# A nanobody against a Leptospiraceae lipoprotein

The target is the membrane lipoprotein lipid attachment site-containing protein of a Leptospiraceae bacterium.

Target sequence: MKKILIALVALTLFAACGQSKKVTVVNNSGVDFTAIYASLPTSDEWGTARSGAVANNASEEISLYDFVEGQCSWDIGGETADGNYYSQREVNICEETTVTLVPGDLD

Starting nanobody, numbered sequentially like the target: QVQLVESGGGLVRTGGSLRLSCAASGSNLSRVHRKWYRQAPGLQREWIATINFLGIAYYASSVEGRFTGSRENEETVYLYLNNLEPEDTAVYYCEVYYPKSGARYWGQGTQVTVSS

Computed backbone of the complex, before any changes:
């Protein structure tokens, strides 16, 4: 466990583990994704992958460990093998816990 | 903002090889994907390879095993075309793609002609 690696590190006042925002990303784009990404709209980069591969018509729940309460607007993306992205921008993930990417979401 | 020049095309016989080059100039090329496309007359432009900013390459099935992409540095990538066939005849384009903003830049292409 991860979880408590022995607590050794405690509890941690802060390291509060596990407080993350969960979002389910559904891939209805028509193509397989090699990874799912999520980042703030103000970021110039997608950052590190939040998932492994997600086949067309499958879904994956991602956990945003970097979520800050009140920061609800996020960009959500799926990368394809040719290096393109399907995305929805400025999604309010405090209100929408499922984001479905469709063919029209190709960047 | 970003300018690209493809080069290295030419006339080659079936079974031959070519190395295409794509030199990009502009600001902040360290975190872009470099992609290769080709377009034969009368056909739609076809994606053939992507070299991501970590240097990892992915290929369309039509060229996998015959074409190899590599990134020499932030500005220059190569595409090695091996075992060429007449159906590979096309103008080859390189693209710089900024994944988060979605911005795309490409040049005027380089002609590859494969004769029997």
């Amino acid at each position: 466990m991860k979880k408590i690696l022995i607590a050794l590190v405690a509890l941690t006042l802060f390291a509060a583990c596990g407080q993350s925002k969960k979002v389910t990303v559904v891939n209805n784009s028509g193509v397989d994704f090699t990874a799912i990404y999520a980042s703030l709209p103000t970021s110039d980069e997608w950052g590190t992958a939040r998932s492994g591969a997600v086949a067309n018509n499958a879904s994956e729940e991602i956990s945003l460990y970097d979520f800050v309460e009140g920061q609800c607007s996020w960009d959500i993306g799926g990368e394809t093998a040719d290096g393109n992205y399907y995305s929805q921008r400025e999604v309010n993930i405090c209100e929408e816990t499922t984001v479905t990417l469709v063919p029209g979401d190709l960047d | 903002q970003v300018q690209l020049v493809e080069s290295g095309g030419g006339l080659v016989r079936t079974g031959g090889s070519l190395r295409l080059s794509c030199a990009a100039s502009g600001s902040n090329l360290s975190r872009v994907h470099r992609k290769w496309y080709r377009q034969a007359p009368g056909l739609q432009r076809e994606w053939i390879a992507t070299i991501n900013f970590l240097g990892i390459a992915y290929y369309a099935s039509s060229v996998e095993g015959r074409f190899t992409g590599s990134r020499e540095n932030e500005e220059t990538v190569y595409l090695y075309l091996n075992n060429l066939e007449p159906e590979d005849t096309a103008v080859y384009y390189c693209e710089v793609y900024y994944p988060k903003s979605g911005a795309r830049y490409w040049g005027q292409g380089t002609q590859v002609t494969v004769s029997s």

All structures and binding outcomes here are computed, and none has been measured.

## The CDR1 and CDR3 loops

The first variant carries N28S, at a CDR1 position with no steady target contact. Predicted binding is about the same, so the starting design remains the template, the best design so far. Serine finds no partner either, although the nanobody's Y97 stops packing on target Y85.

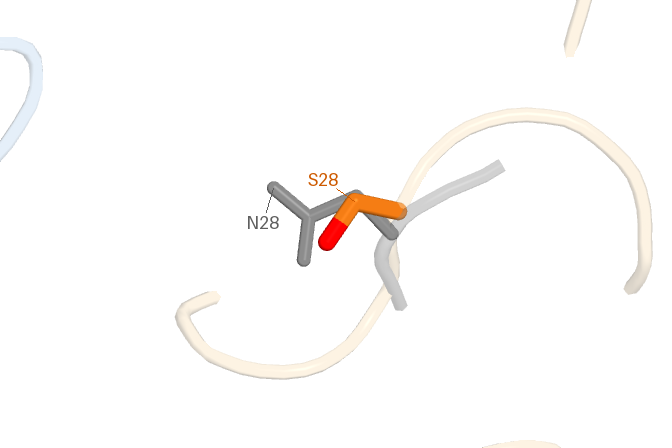
N28S, with no target residue close enough to draw; close-ups show old side chains in gray, new ones in orange and target residues in blue. The close-ups each come from a single predicted structure, whose polar contacts are dashed; the text counts only contacts that most of the models share.

R31F+P99S+R104G changes three contacts. R31 in CDR1 forms a salt bridge with target E45. In CDR3, P99 packs on target Y85 and hydrogen-bonds through its backbone to target W46, while R104 hydrogen-bonds to target N84. The result is a predicted loss, with no reliable placement on the target. Removing two polar contacts and a loop-stiffening proline could all contribute.

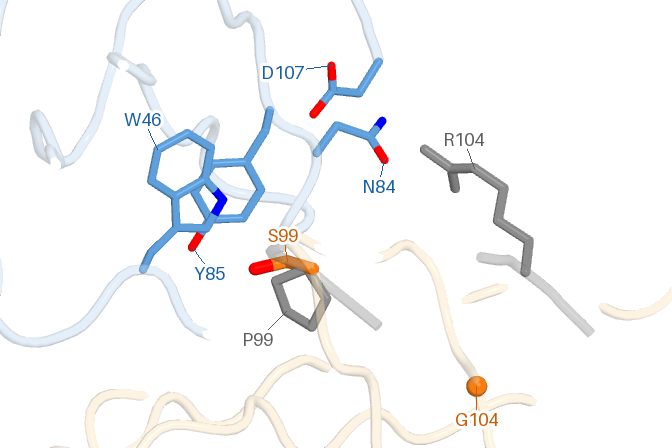
P99S and R104G beside target W46, N84 and Y85.

R31G+V32A+Y97Q alters the arginine paired with target E45, a neighbor without steady contacts, and the CDR3 tyrosine resting on target Y85. This variant is less likely to bind, by the model. Its position is uncertain, and the three effects cannot be separated.

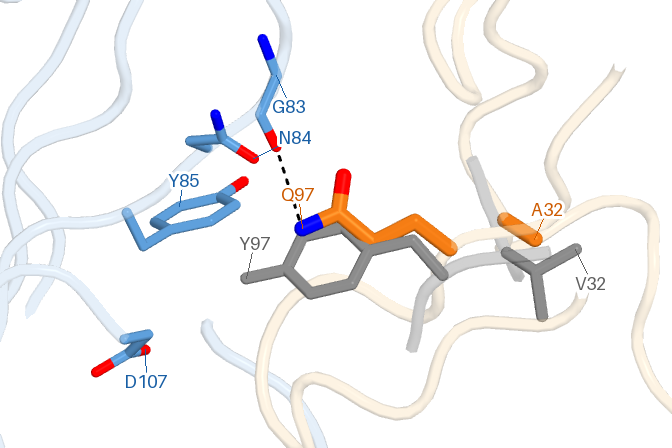
Y97Q and V32A near target G83, N84 and Y85.

## Around target S39–W46 and D82–Y85

R31F+T50S+K100R replaces the partner of target E45, a CDR2 threonine that hydrogen-bonds to the backbone of target D82, and a heavily engaged CDR3 lysine. K100 forms a salt bridge with target D75, hydrogen-bonds to target S39 and the backbones of L40 and S43, and packs on the target's D44, E45 and W46. Its own backbone bonds to target R89.

A large predicted loss follows, and no dependable pose emerges. Arginine keeps the charge, but its broad, flat tip may fit poorly where lysine's compact amine sits. The other mutations could also be responsible.

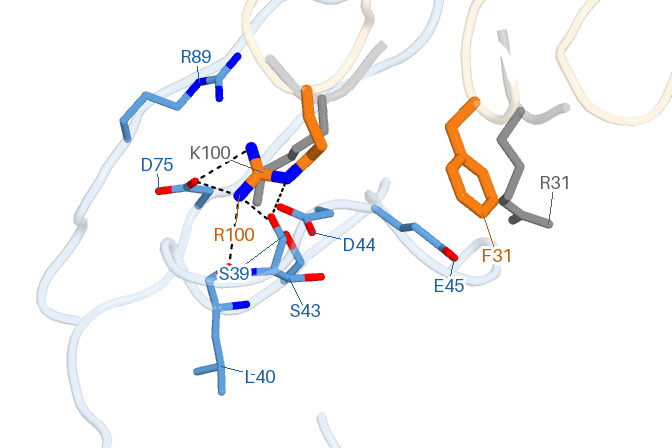
K100R and R31F with target S39, S43, D44, E45 and D75.

K35Y replaces a CDR1 lysine that hydrogen-bonds to target N84 and the backbone of target D82, and packs on target G83. By the model, the variant is less likely to bind, and its placement is unresolved. A rigid ring probably cannot reproduce the way a flexible amine reaches the oxygens of this loop.

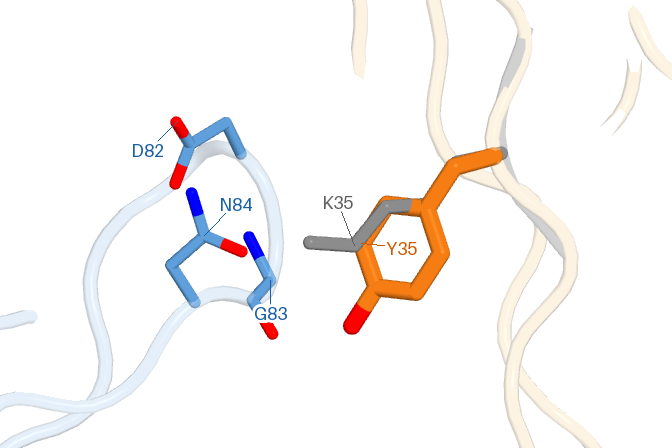
K35Y, laid onto the template's pose, beside target D82, G83 and N84.

R31N+T50S+K100N revisits the residues touching target E45, D82 and the pocket around D75. The predicted loss is large, with no convincing complex. Asparagine at 100 lacks lysine's reach and charge, a plausible cause that this combination does not isolate.

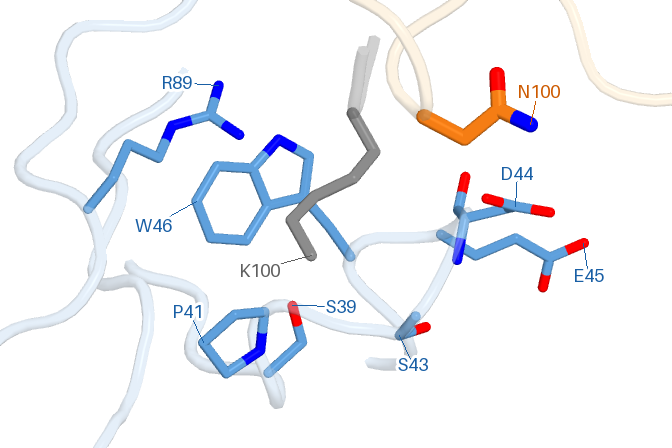
K100N, laid onto the template's pose, near target S39, S43, D44 and W46.

K100E changes only the lysine paired with target D75. Alone, it makes the nanobody far less likely to bind, by the model, and no pose is trustworthy. A carboxylate here would face acidic side chains and backbone oxygens, probably turning attraction into repulsion.

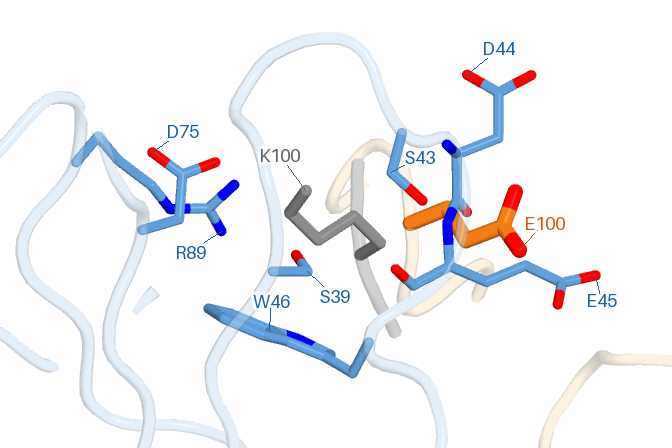
K100E, laid onto the template's pose, among target S39, D44, E45 and D75.

R31K+T50A+P99E alters the contacts with target E45, the D82 backbone, and W46 and Y85, respectively. It brings a predicted loss and an uncertain arrangement. Although position 31 stays positive, alanine removes a hydroxyl and glutamate adds negative charge near an acidic surface, either of which might hurt.

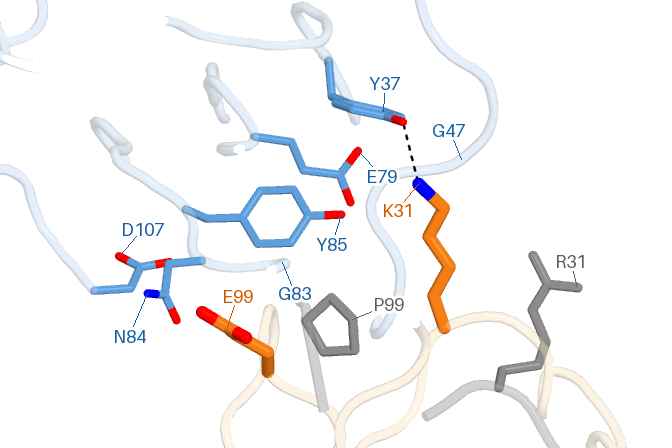
P99E and R31K with target Y37, G47, E79 and Y85.

K100D puts a short acid in place of the lysine that bonds to target S39 and D75. The model predicts a large loss and cannot settle on a pose. The agreement with glutamate suggests that this pocket rejects negative charge at either length.

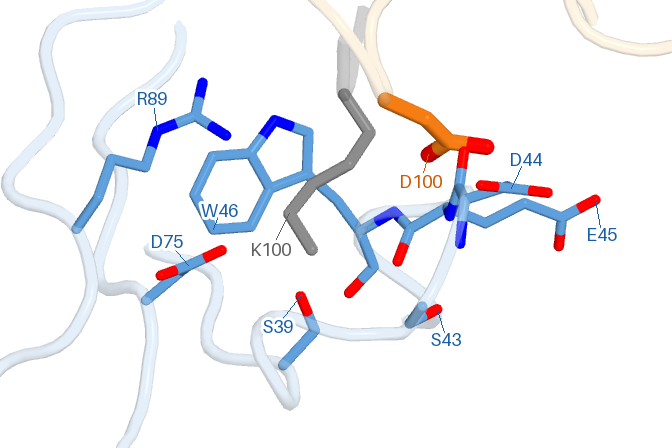
K100D, laid onto the template's pose, among target S39, D44, E45 and D75.

Y97P removes the ring that packs on target Y85. The variant is less likely to bind, by the model, and has no well-defined position. Proline also removes a backbone hydrogen-bond donor and may distort the base of CDR3, so this does not show that the ring is needed.

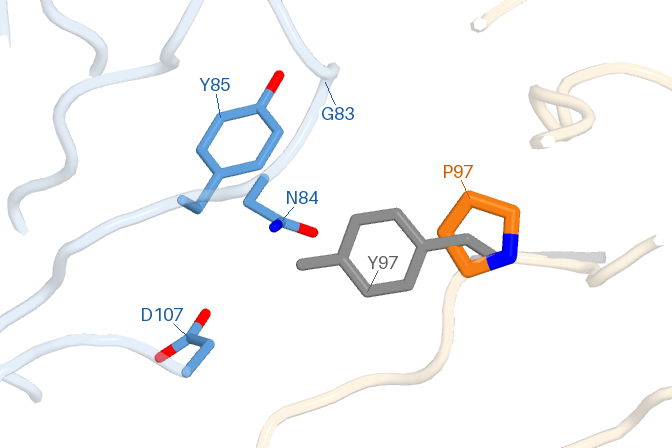
Y97P, laid onto the template's pose, near target G83, N84 and Y85.

R31D reverses the charge of the residue paired with target E45. The outcome is a predicted loss, without a reliable pose. Repulsion between neighboring carboxylates is the likely reason.

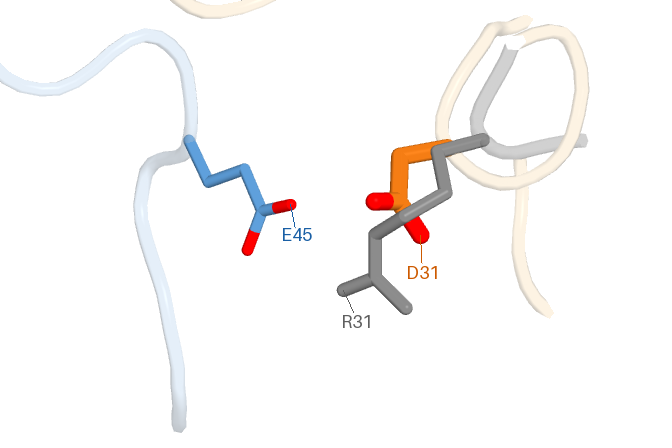
R31D beside target E45.

K100F offers an aromatic ring in place of the lysine that packs on target W46 and pairs with target D75. This is a predicted loss, though smaller than with either acid, and placement is doubtful. Phenylalanine presumably avoids repulsion but cannot supply the amine's polar bonds.

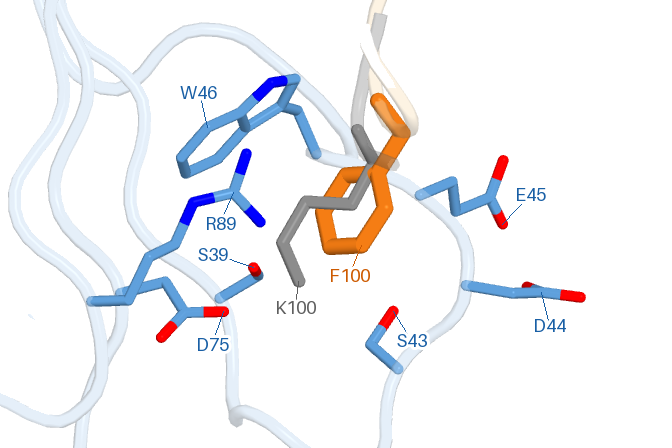
K100F among target S39, D44, W46 and D75.

## CDR2 and CDR3 along target E79–Y85

Y58M changes a CDR2 tyrosine that only grazes target A81. The variant is far more likely to bind, by the model, and becomes the template. Methionine merely brushes target A81 and G83, so its contacts do not explain a gain this large.

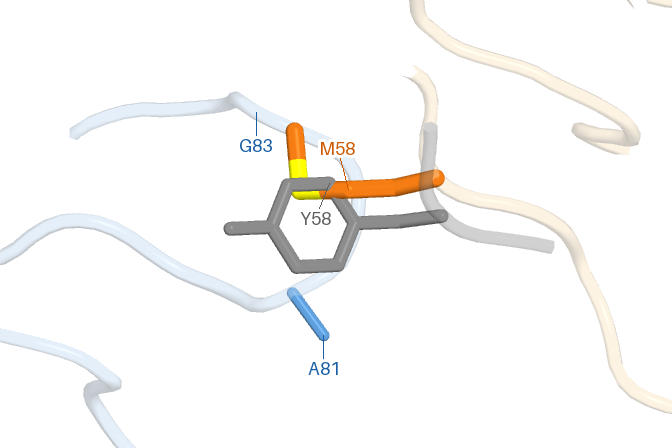
Y58M beside target A81 and G83.

Y97R+P99L+K100E rewrites three CDR3 residues. In this template, Y97 packs on target N84 and Y85 and bonds to the latter's backbone, while P99 and K100 still engage target W46 and the D75 pocket. A large predicted loss results, with no credible pose. K100E was very costly alone and may suffice to explain it.

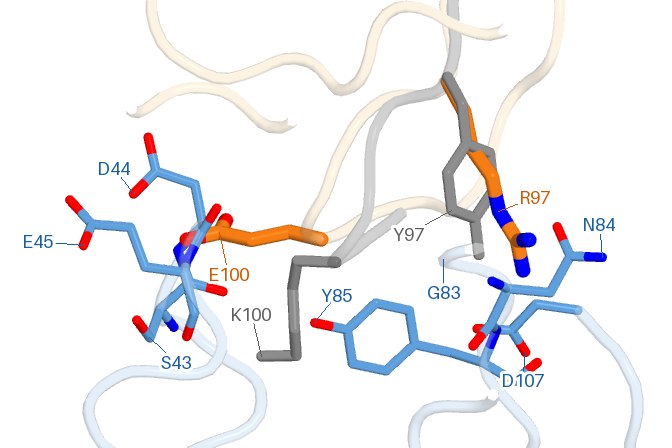
K100E and Y97R, laid onto the template's pose, near target D44, E45, N84 and Y85.

K35I+K100D+R104F removes three positive charges. K35 bonds to target D82 and N84, K100 to the D75 pocket, and R104 to target N84 and the D107 backbone. By the model, binding is far less likely, and the complex is poorly defined. K100D is an obvious suspect, which leaves the cost of the two hydrophobic replacements unknown.

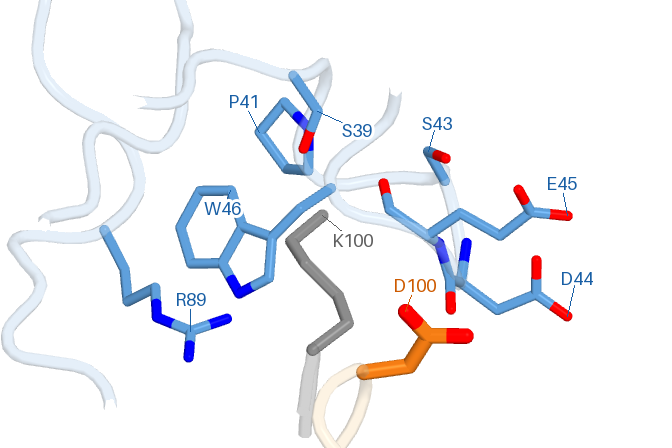
K100D, laid onto the template's pose, near target S39, S43, D44 and W46.

T50V+M58R+Y97N replaces the threonine bonded to target D82's backbone, the methionine grazing target A81 and G83, and the tyrosine against target N84 and Y85. The combination is a predicted gain and becomes the template.

R58 forms a salt bridge with target E79, packs on target A81 and bonds to its backbone. V50 packs on target D82, and N97 only skims target G83. Elsewhere, K35 gains a bond to target G83's backbone and R104 loses its bond to target D107. Arginine suits this acidic patch and may drive the gain, but it is not tested alone. The tyrosine at 97 is evidently dispensable in this setting.

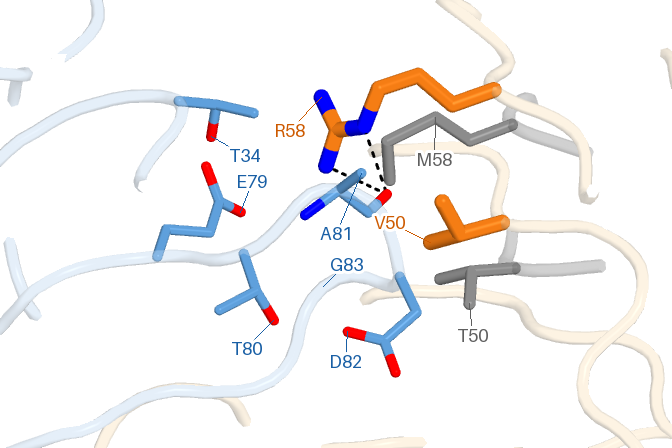
M58R and T50V beside target T34, E79, A81 and D82.

## CDR1 and its neighbors, from target E45 to Y85

R31N+H33N+V50N introduces three asparagines. R31 pairs with target E45, H33 in CDR1 bonds to target E79 and packs on target G83, and V50 rests on target D82. The variant is more likely to bind, by the model, and takes over as the template.

N31 hydrogen-bonds to target E45, N33 bonds to target Y85 and the G83 backbone, and N50 still packs on target D82. The nanobody's N52 now bonds to target E79, and its F53 packs on target Y37. Meanwhile, R58 loses its salt bridge and backbone bond, and K35 loses its bond to target N84. Small amides may let the loops settle into a better overall fit, though no single mutation can take the credit.

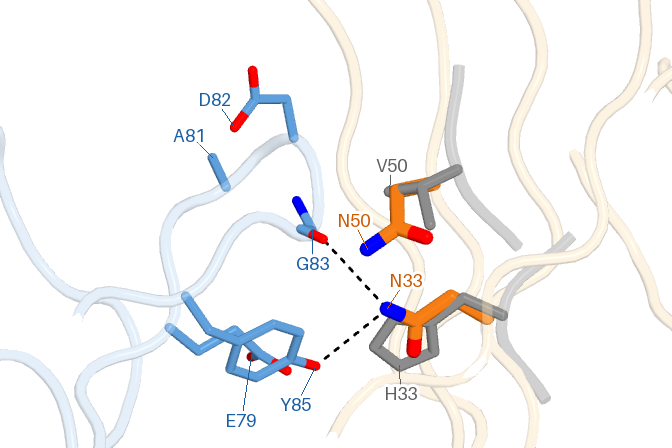
H33N and V50N with target E79, D82, G83 and Y85.

N31G+N33R+K100D changes the asparagines bonded to target E45 and to target G83 and Y85, along with the lysine at target D75. The predicted loss is large, and the pose unresolved. The acid at 100 probably contributes, and arginine might crowd position 33.

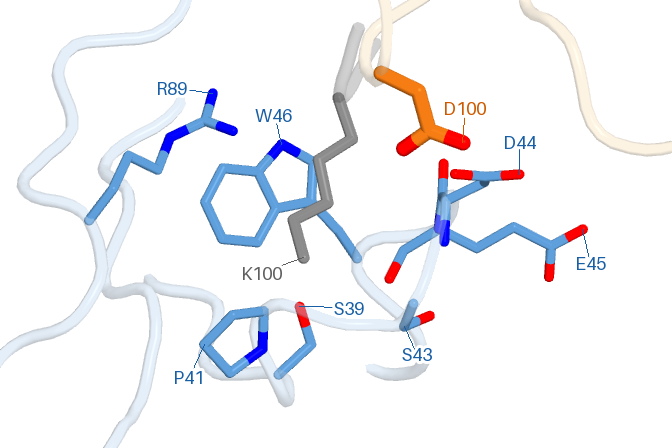
K100D, laid onto the template's pose, near target S39, S43, D44 and W46.

N31A+N50D+R104G replaces the residues touching target E45, D82 and N84, respectively. This variant is far less likely to bind, by the model, and cannot be placed reliably. It removes two hydrogen-bonding side chains and sets an acid beside target D82, any of which could matter.

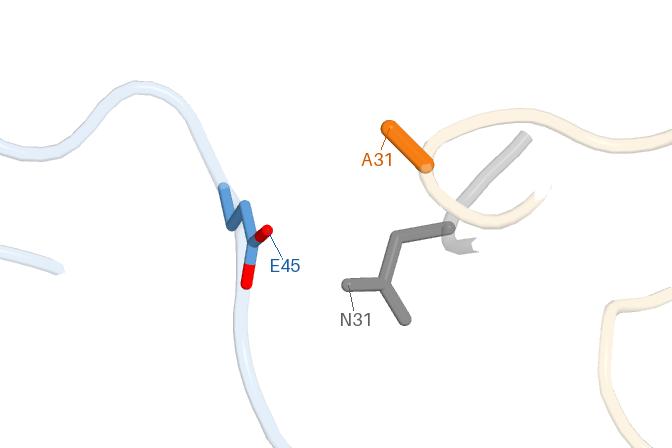
N31A, laid onto the template's pose, beside target E45.

## The whole interface

The best design differs from the start by R31N+H33N+T50N+Y58R+Y97N. It is far more likely to bind, by the model, and its interface is predicted with confidence.

Final sequence: QVQLVESGGGLVRTGGSLRLSCAASGSNLSNVNRKWYRQAPGLQREWIANINFLGIARYASSVEGRFTGSRENEETVYLYLNNLEPEDTAVYYCEVNYPKSGARYWGQGTQVTVSS

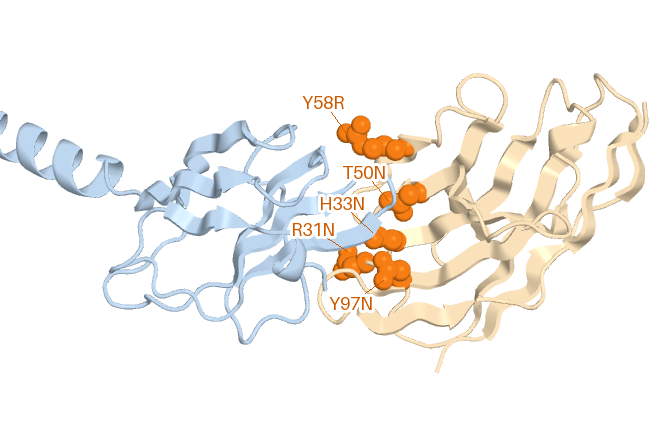
The final complex, with the target pale blue, the nanobody pale orange and side chains that differ from the start as orange spheres.

The predictions favor lysine at nanobody position 100, pairing with target D75 amid several hydrogen-bond acceptors, and another lysine at 35 for the backbone of target D82 and G83. They accommodate small amides at 31, 33 and 50, facing target E45, G83 and Y85, and D82, though these are supported only as a set. At 58, methionine or, in combination, arginine is favored over tyrosine.

Supporting contacts come from the nanobody's W47 on target A81 and D82, N52 at target E79, F53 and L54 on target Y37, P99 at target W46 and Y85, and R104 at target N84. None of these is tested alone.

The predictions argue against acids at 31 and especially 100, phenylalanine at 100, tyrosine at 35 and proline at 97. Overall, they favor precisely placed hydrogen-bond donors against this acidic surface, with positive charge mattering most clearly at the D75 pocket.